Mutating a minibinder against a Pseudoalteromonas acetyltransferase

The target, a GNAT family N-acetyltransferase from Pseudoalteromonas: MNVAKTPRLNFRLMDENDAELLLALDSDPQVMQYLTRGKISTMETIKTEFMPRLNRYRNVAKGWGLWQVNITASEAFIGWILIRPMGFFEQPDFSDIEIGWRFKRASWGNGYAIEAAHAVLREIIKNPEVKTISASALAANIGSIKVMEKLGLKFVKAYQHRDQYGELPAVLYSCLCDQLVQR

The starting binder, 65 residues long: SELEKELAGMSLEEVKEFLKAKGLEGAEKNLQKEFSKHPEMYKEFSKKQMKQVLVLFAEAYKAQQ

This is the structural model for those sequences.
Amino acid sequence: MNVAKTPRLNFRLMDENDAELLLALDSDPQVMQYLTRGKISTMETIKTEFMPRLNRYRNVAKGWGLWQVNITASEAFIGWILIRPMGFFEQPDFSDIEIGWRFKRASWGNGYAIEAAHAVLREIIKNPEVKTISASALAANIGSIKVMEKLGLKFVKAYQHRDQYGELPAVLYSCLCDQLVQR
Amino acid sequence: SELEKELAGMSLEEVKEFLKAKGLEGAEKNLQKEFSKHPEMYKEFSKKQMKQVLVLFAEAYKAQQ
Repeated sequence: MNVAKTPRLNFRLMDENDAELLLALDSDPQVMQYLTRGKISTMETIKTEFMPRLNRYRNVAKGWGLWQVNITASEAFIGWILIRPMGFFEQPDFSDIEIGWRFKRASWGNGYAIEAAHAVLREIIKNPEVKTISASALAANIGSIKVMEKLGLKFVKAYQHRDQYGELPAVLYSCLCDQLVQR
Repeated sequence: SELEKELAGMSLEEVKEFLKAKGLEGAEKNLQKEFSKHPEMYKEFSKKQMKQVLVLFAEAYKAQQ
């Protein structure tokens, strides 16, 4: 699967050779604030934890993985869009696609997350097996919730998110593919 | 985080009082401003969950000082 460039952005599905890009992104405590409580990543963590997980769900034909987002004019890497089935590591639902994002702090406030997410989703929803798009975030992550709303996702539920860093309130947003705002 | 550890065991109201005493009451103001825009979202949170959200707002607020 390929994702067509937008007026400002181009895309590439990331793989095991992209660890340095991931490190550059995950080295900012403000980027990591709502993911690891601000604990930044090391190259060892990226190569031993993050990359093996990426390799489990990455699928070139389906477009699952991390879509690298670059500014076309400068070739600057600014972040990624995550695509994979909801529940991939437990009970995958191939009709319900999870979307996520992580962007460098310097890129925030420019509408890049929305522009990138629209471009990637436009290709993902061409697969008729995909019925819903879902996203989740910590309840305190207002910036991500605003992106979900601008994408046309609607609040579904609140829940307690548990991971290696503890338990925190989270929200789930979702939308039927035929109700997505297309750009 | 240091705030999360210091505030463990406090109620939501005790956290609000603690933050005010430390000059961090702007965190609660920010929480109220943002969550007033999403009433159907946050009405589902217990006081314990709202405390957890407030602690995260306080960490973000302190980092901007």

The site combines a target helix bearing Ile142, Ile145, Lys146 and Glu149, the loop residues Ala139 and Ala140, and strands bearing Phe155, Ala158, Gln160, Pro169 and Val171. The binder meets it mainly with helices 3 to 5 and their connecting loops.

All structures and binding effects here are inferred by computation, and none has been measured. Each variant is compared with the working design, meaning the best so far. Mutated residues are the binder's, and their contact partners are the target's.

1. Problem: Gln49, in helix 5, hydrogen-bonds to Gln160 and rests against Pro169. What happens to predicted binding in the Q49R variant? Solution: It likely drops sharply, and Gln49 stays. The variant has no reliable placement on the target. A longer, charged side chain may be a poor match for a spot that a neutral amide fits.

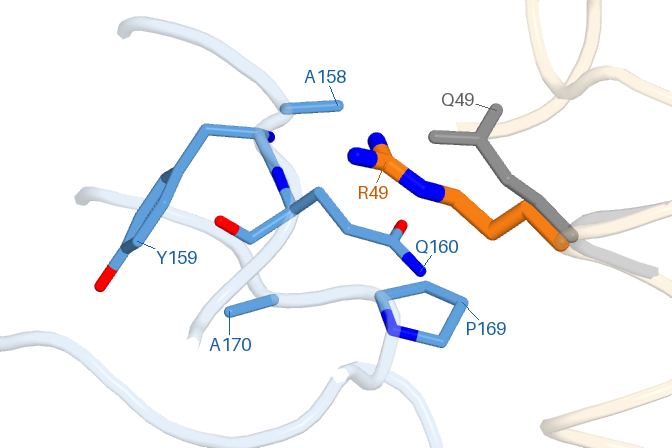
Q49R near Gln160 and Pro169, overlaid on the earlier pose, with the old side chain gray, the new one orange and target residues blue. The close-ups each come from a single predicted structure, whose polar contacts are dashed; the text follows the consensus of the predictions, so the two can differ.

2. Problem: Met41, in helix 4, lies against Phe155 and Val171. Is the M41L variant predicted to be the better binder? Solution: No, it is predicted worse and is set aside. Its position on the target is uncertain. Leucine is also hydrophobic, but its branched shape may sit less comfortably here.

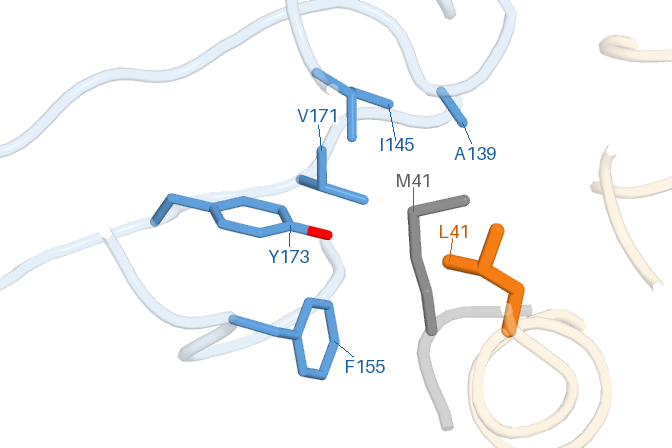
M41L near Phe155 and Val171, overlaid on the earlier pose.

3. Problem: How would modelled binding shift if the binder took on M41A, shortening that same contact with Phe155 and Val171? Solution: It would likely weaken, so Met41 remains. Again no dependable pose emerges. Lost hydrophobic contact may contribute, though size alone cannot explain both this result and leucine's.

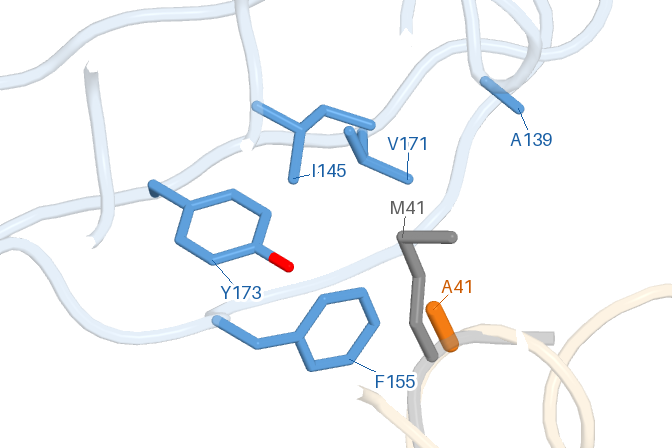
M41A with Ile145, Phe155, Val171 and Tyr173.

4. Problem: Phe57, in helix 5, covers Ala140 and Ile142. What happens to predicted binding in the F57W variant? Solution: It likely stays put, and Phe57 is kept. Tryptophan touches Ile142 but leaves Ala140, while the binder's Val53 picks up Ala139. The gain and loss may offset each other.

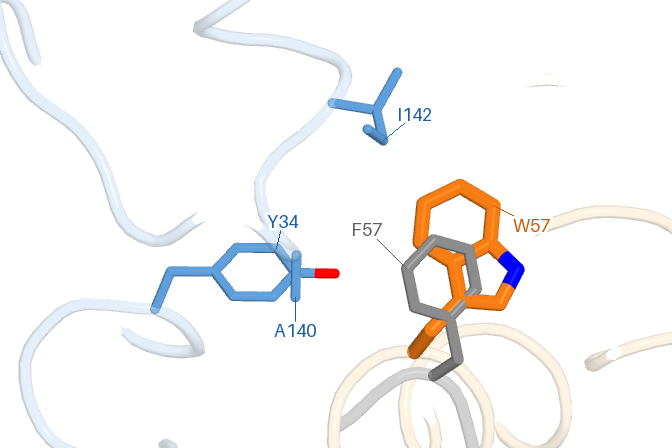
F57W with Tyr34, Ala140 and Ile142.

5. Problem: F57M replaces the ring over Ala140 and Ile142 with a flexible chain. Is this variant predicted to bind better? Solution: No, it is predicted far worse and is dropped. With no trustworthy pose, the cause is unclear, but hydrophobicity alone seems insufficient here.

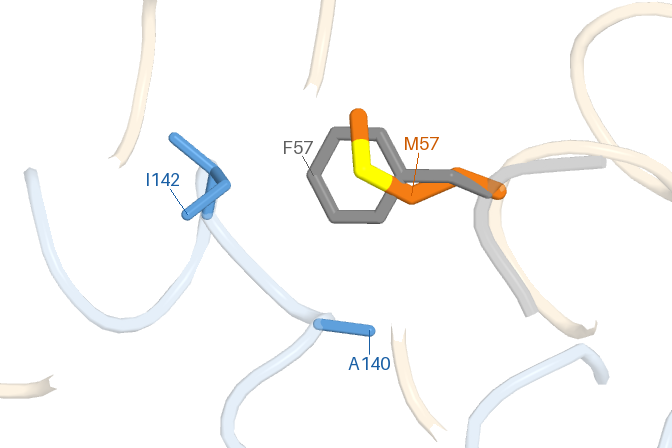
F57M near Ala140 and Ile142, overlaid on the earlier pose.

6. Problem: Leu56, in helix 5, contacts Ala140 and Leu168. How would modelled binding shift with L56Q? Solution: It would probably strengthen, and this variant becomes the working design. Glutamine keeps the same partners, so the contacts do not explain the gain. Perhaps its carbon stem preserves the packing while its amide is more comfortable near water.

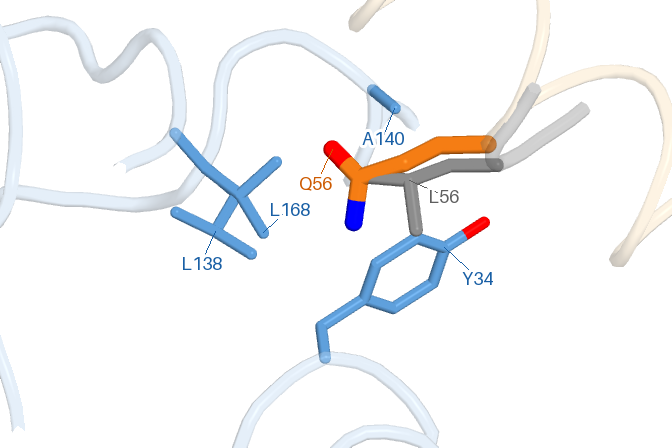
L56Q with Tyr34, Leu138, Ala140 and Leu168.

7. Problem: Met41 now touches Ile145 and Tyr173 as well as Phe155 and Val171. What happens to predicted binding in the M41P variant? Solution: It likely changes little, and methionine stays. Proline retains only Phe155, but the binder's Tyr42 gains a hydrogen bond to the Ala139 backbone and its Val53 reaches Ala140. These may compensate, and proline is often tolerated near the start of a helix. Leucine and alanine were tested before L56Q, so comparison with them is imperfect.

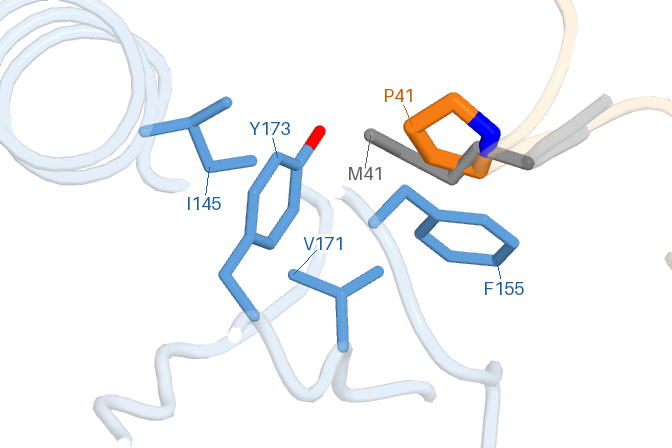
M41P with Ile145, Phe155, Val171 and Tyr173.

8. Problem: F57V puts a small, branched side chain where the ring meets Ala140 and Ile142. Is this variant predicted to be the better binder? Solution: No, it is predicted comparable and is not adopted. Valine holds only Ala140. The binder's Glu34 gains Ile145 but nears the like-charged Glu149, and its Val53 gains Ala139. Binder Glu4 loses its salt bridge to Arg37, Gln49 its packing on Gln160, and Gln52 its hydrogen bond to the Glu167 backbone. Why so much rearrangement evens out is unclear.

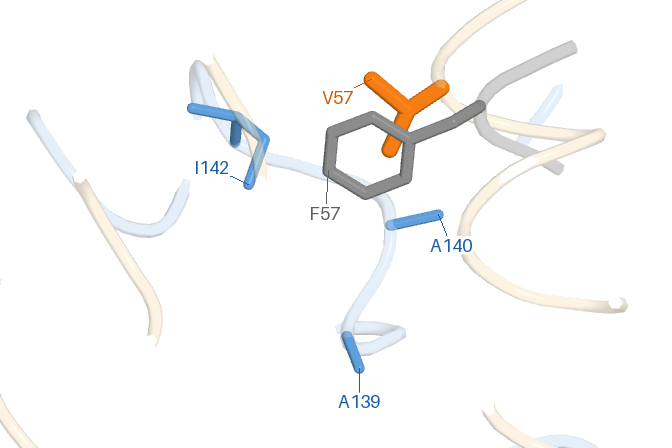
F57V with Ala139, Ala140 and Ile142.

9. Problem: Glu44, in helix 4, currently leans on Ala158 and hydrogen-bonds to its backbone. How would modelled binding shift with E44A? Solution: It would probably strengthen, and E44A joins L56Q in the working design. Alanine gives up the hydrogen bond and sits against Phe155. It favors helices, and removing a charge beside a hydrophobic surface may be worth more than the lost bond.

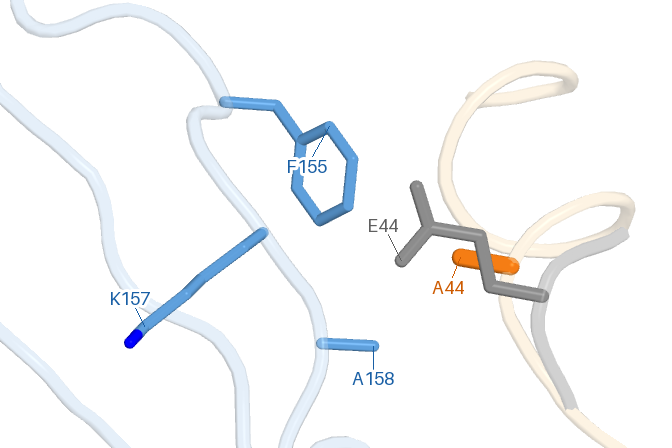
E44A with Phe155, Lys157 and Ala158.

10. Problem: Gln49 hydrogen-bonds to Gln160 and presses against both it and Pro169. What happens to predicted binding in the Q49E variant? Solution: It likely falls steeply, so glutamine is retained. Glutamate makes the same contacts, which therefore cannot explain the fall. Together with arginine, it suggests that either charge is costly here, perhaps because it must shed water without finding an opposite charge.

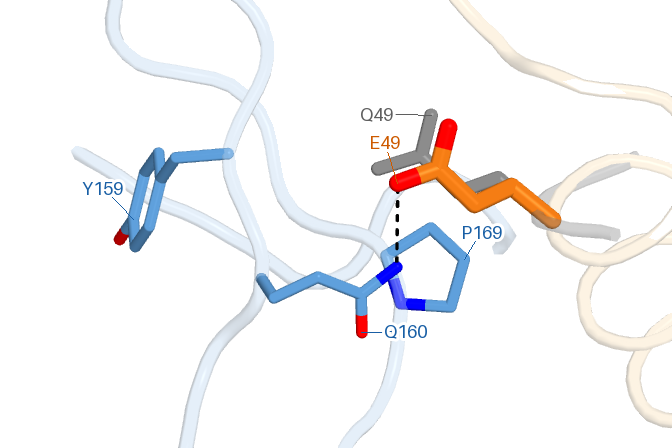
Q49E with Tyr159, Gln160 and Pro169.

11. Problem: Phe45, in the loop between helices 4 and 5, nestles among Ala139, Ala158 and Pro169. Is the F45Y variant predicted to bind better? Solution: No, it is predicted much worse and is discarded. No convincing pose is found. Tyrosine adds only a hydroxyl, suggesting that this nonpolar pocket lacks room or a hydrogen-bond partner for it.

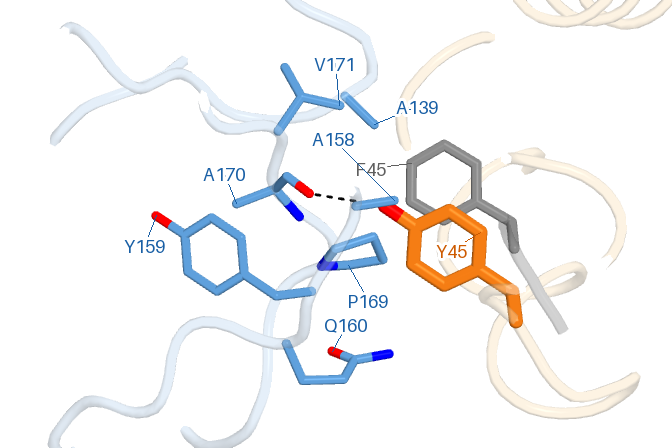
F45Y with Ala139, Ala158, Pro169 and Val171.

12. Problem: Glu34, in helix 3, rests on Ile142. How would modelled binding shift if the binder took on E34F? Solution: It would probably strengthen, and E34F enters the working design. The ring spans Ile142 and Ile145, and the binder's Lys37 no longer sits close to the like-charged Lys146. A hydrophobic ring plausibly suits these isoleucines better than a carboxylate does.

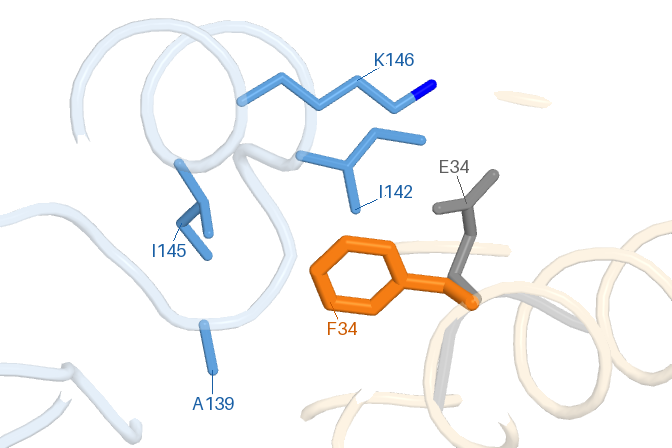
E34F with Ala139, Ile142, Ile145 and Lys146.

13. Problem: Phe57 still lies across Ala140 and Ile142. What happens to predicted binding in the F57I variant? Solution: It likely goes down, and phenylalanine stays. Isoleucine keeps Ala140 and loses Ile142, while the binder's Val53 gains Ala139. Valine made that same trade without penalty in an earlier working design, so these contacts alone do not explain the decline.

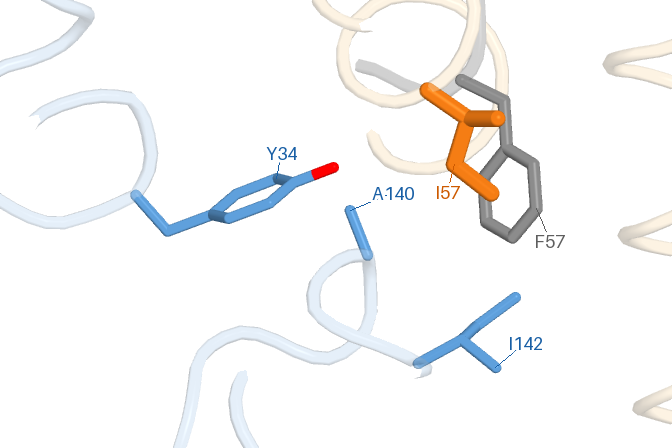
F57I with Tyr34, Ala140 and Ile142.

14. Problem: Phe45 now contacts Val171 along with Ala139, Ala158 and Pro169. Is the F45I variant predicted to be the better binder? Solution: No, it is predicted far worse and is left behind. Isoleucine reaches only Pro169, and the binder shifts. Its Met41 gains Ala158 and its Phe57 gains Ala139, but Phe34 leaves Ile142, His38 stops packing against Glu149, and Met41 leaves Tyr173. Filling this pocket with a plain aromatic ring appears to set the whole pose.

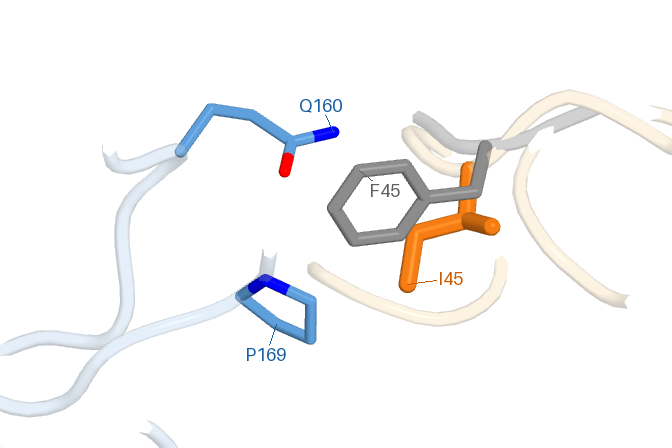
F45I with Gln160 and Pro169, the old binder overlaid on the new pose.

15. Problem: Asn30, in helix 3, has no lasting contact with the target. How would modelled binding shift with N30Q? Solution: It would probably strengthen, and N30Q is carried into the working design. The glutamine has no steady partner either. However, the binder's Phe34 gains Lys146, its Val53 gains Ala139, and its Ala63 backbone hydrogen-bonds to the target's own Gln30. The effect seems indirect, possibly because glutamine suits a helix better than asparagine.

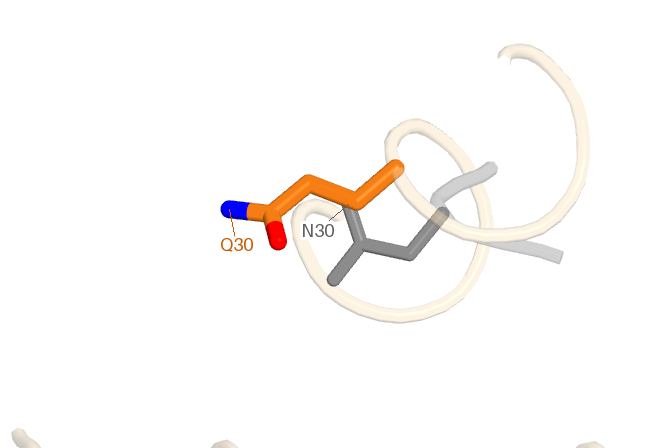
N30Q, with no target residue near enough to be drawn.

16. Problem: F57Y adds a hydroxyl to the ring lying on Ala140 and Ile142. What happens to predicted binding in this variant? Solution: It likely holds level, and Phe57 remains. Tyrosine keeps both partners, although the binder's Ala63 loses its hydrogen bond to the target's Gln30. This position seems to have room for a hydroxyl, unlike position 45.

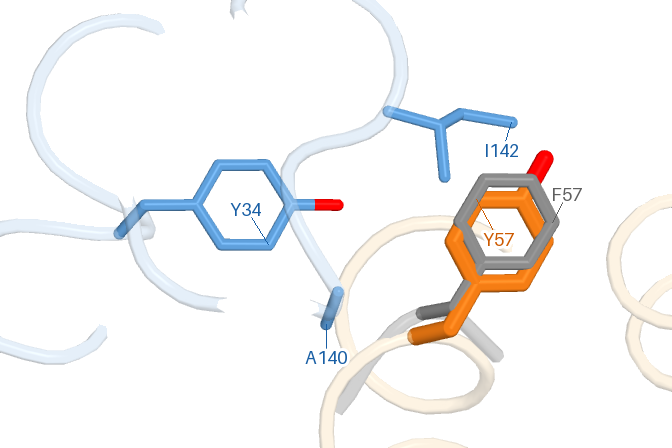
F57Y with Tyr34, Ala140 and Ile142.

The best design overall is N30Q/E34F/E44A/L56Q. It is predicted to bind far better than the starting binder, with a confidently modelled interface.

Its sequence: SELEKELAGMSLEEVKEFLKAKGLEGAEKQLQKFFSKHPEMYKAFSKKQMKQVLVQFAEAYKAQQ

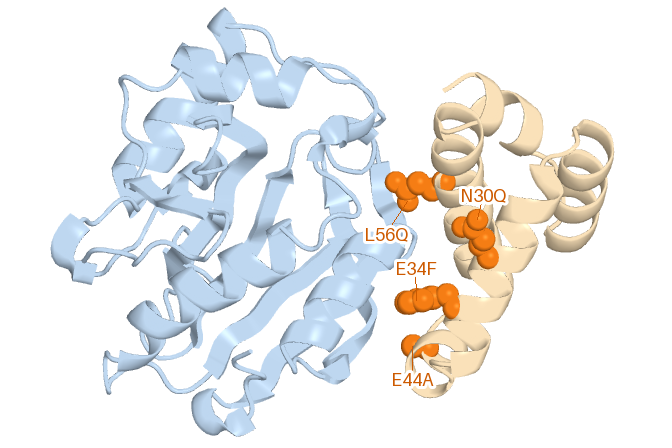
The whole final complex, with the target pale blue, the binder pale orange and side chains that differ from the start as orange spheres.

The predictions favor a hydrophobic center held by the binder's Phe45, against the target's Ala139, Ala158, Pro169 and Val171. Avoid both the added hydroxyl of tyrosine and the smaller, branched isoleucine there. Beside it, binder position 49 favors neutral glutamine facing the target's Gln160, and both charged replacements fare very poorly.

The surrounding nonpolar surface is best covered by the binder's Phe34 on Ile142 and Ile145, Met41 on Ile145, Phe155, Val171 and Tyr173, and Phe57 on Ala140 and Ile142. At 41, proline is tolerated, while leucine and alanine are disfavored. At 57, other aromatics and valine are tolerated, while isoleucine and especially methionine are disfavored.

Elsewhere on the binder, the predictions prefer alanine to glutamate at 44, glutamine to leucine at 56, near the target's Tyr34 and Ala140, and glutamine to asparagine at 30, away from direct contact. The binder's His38 and Gln52 add hydrogen bonds to Glu149 and the Glu167 backbone, and its Val53 packs against Ala139, Ala140 and Pro169, though these positions are untested. Overall, the modelled site favors well-fitted, uncharged side chains, with charge kept off its hydrophobic patches.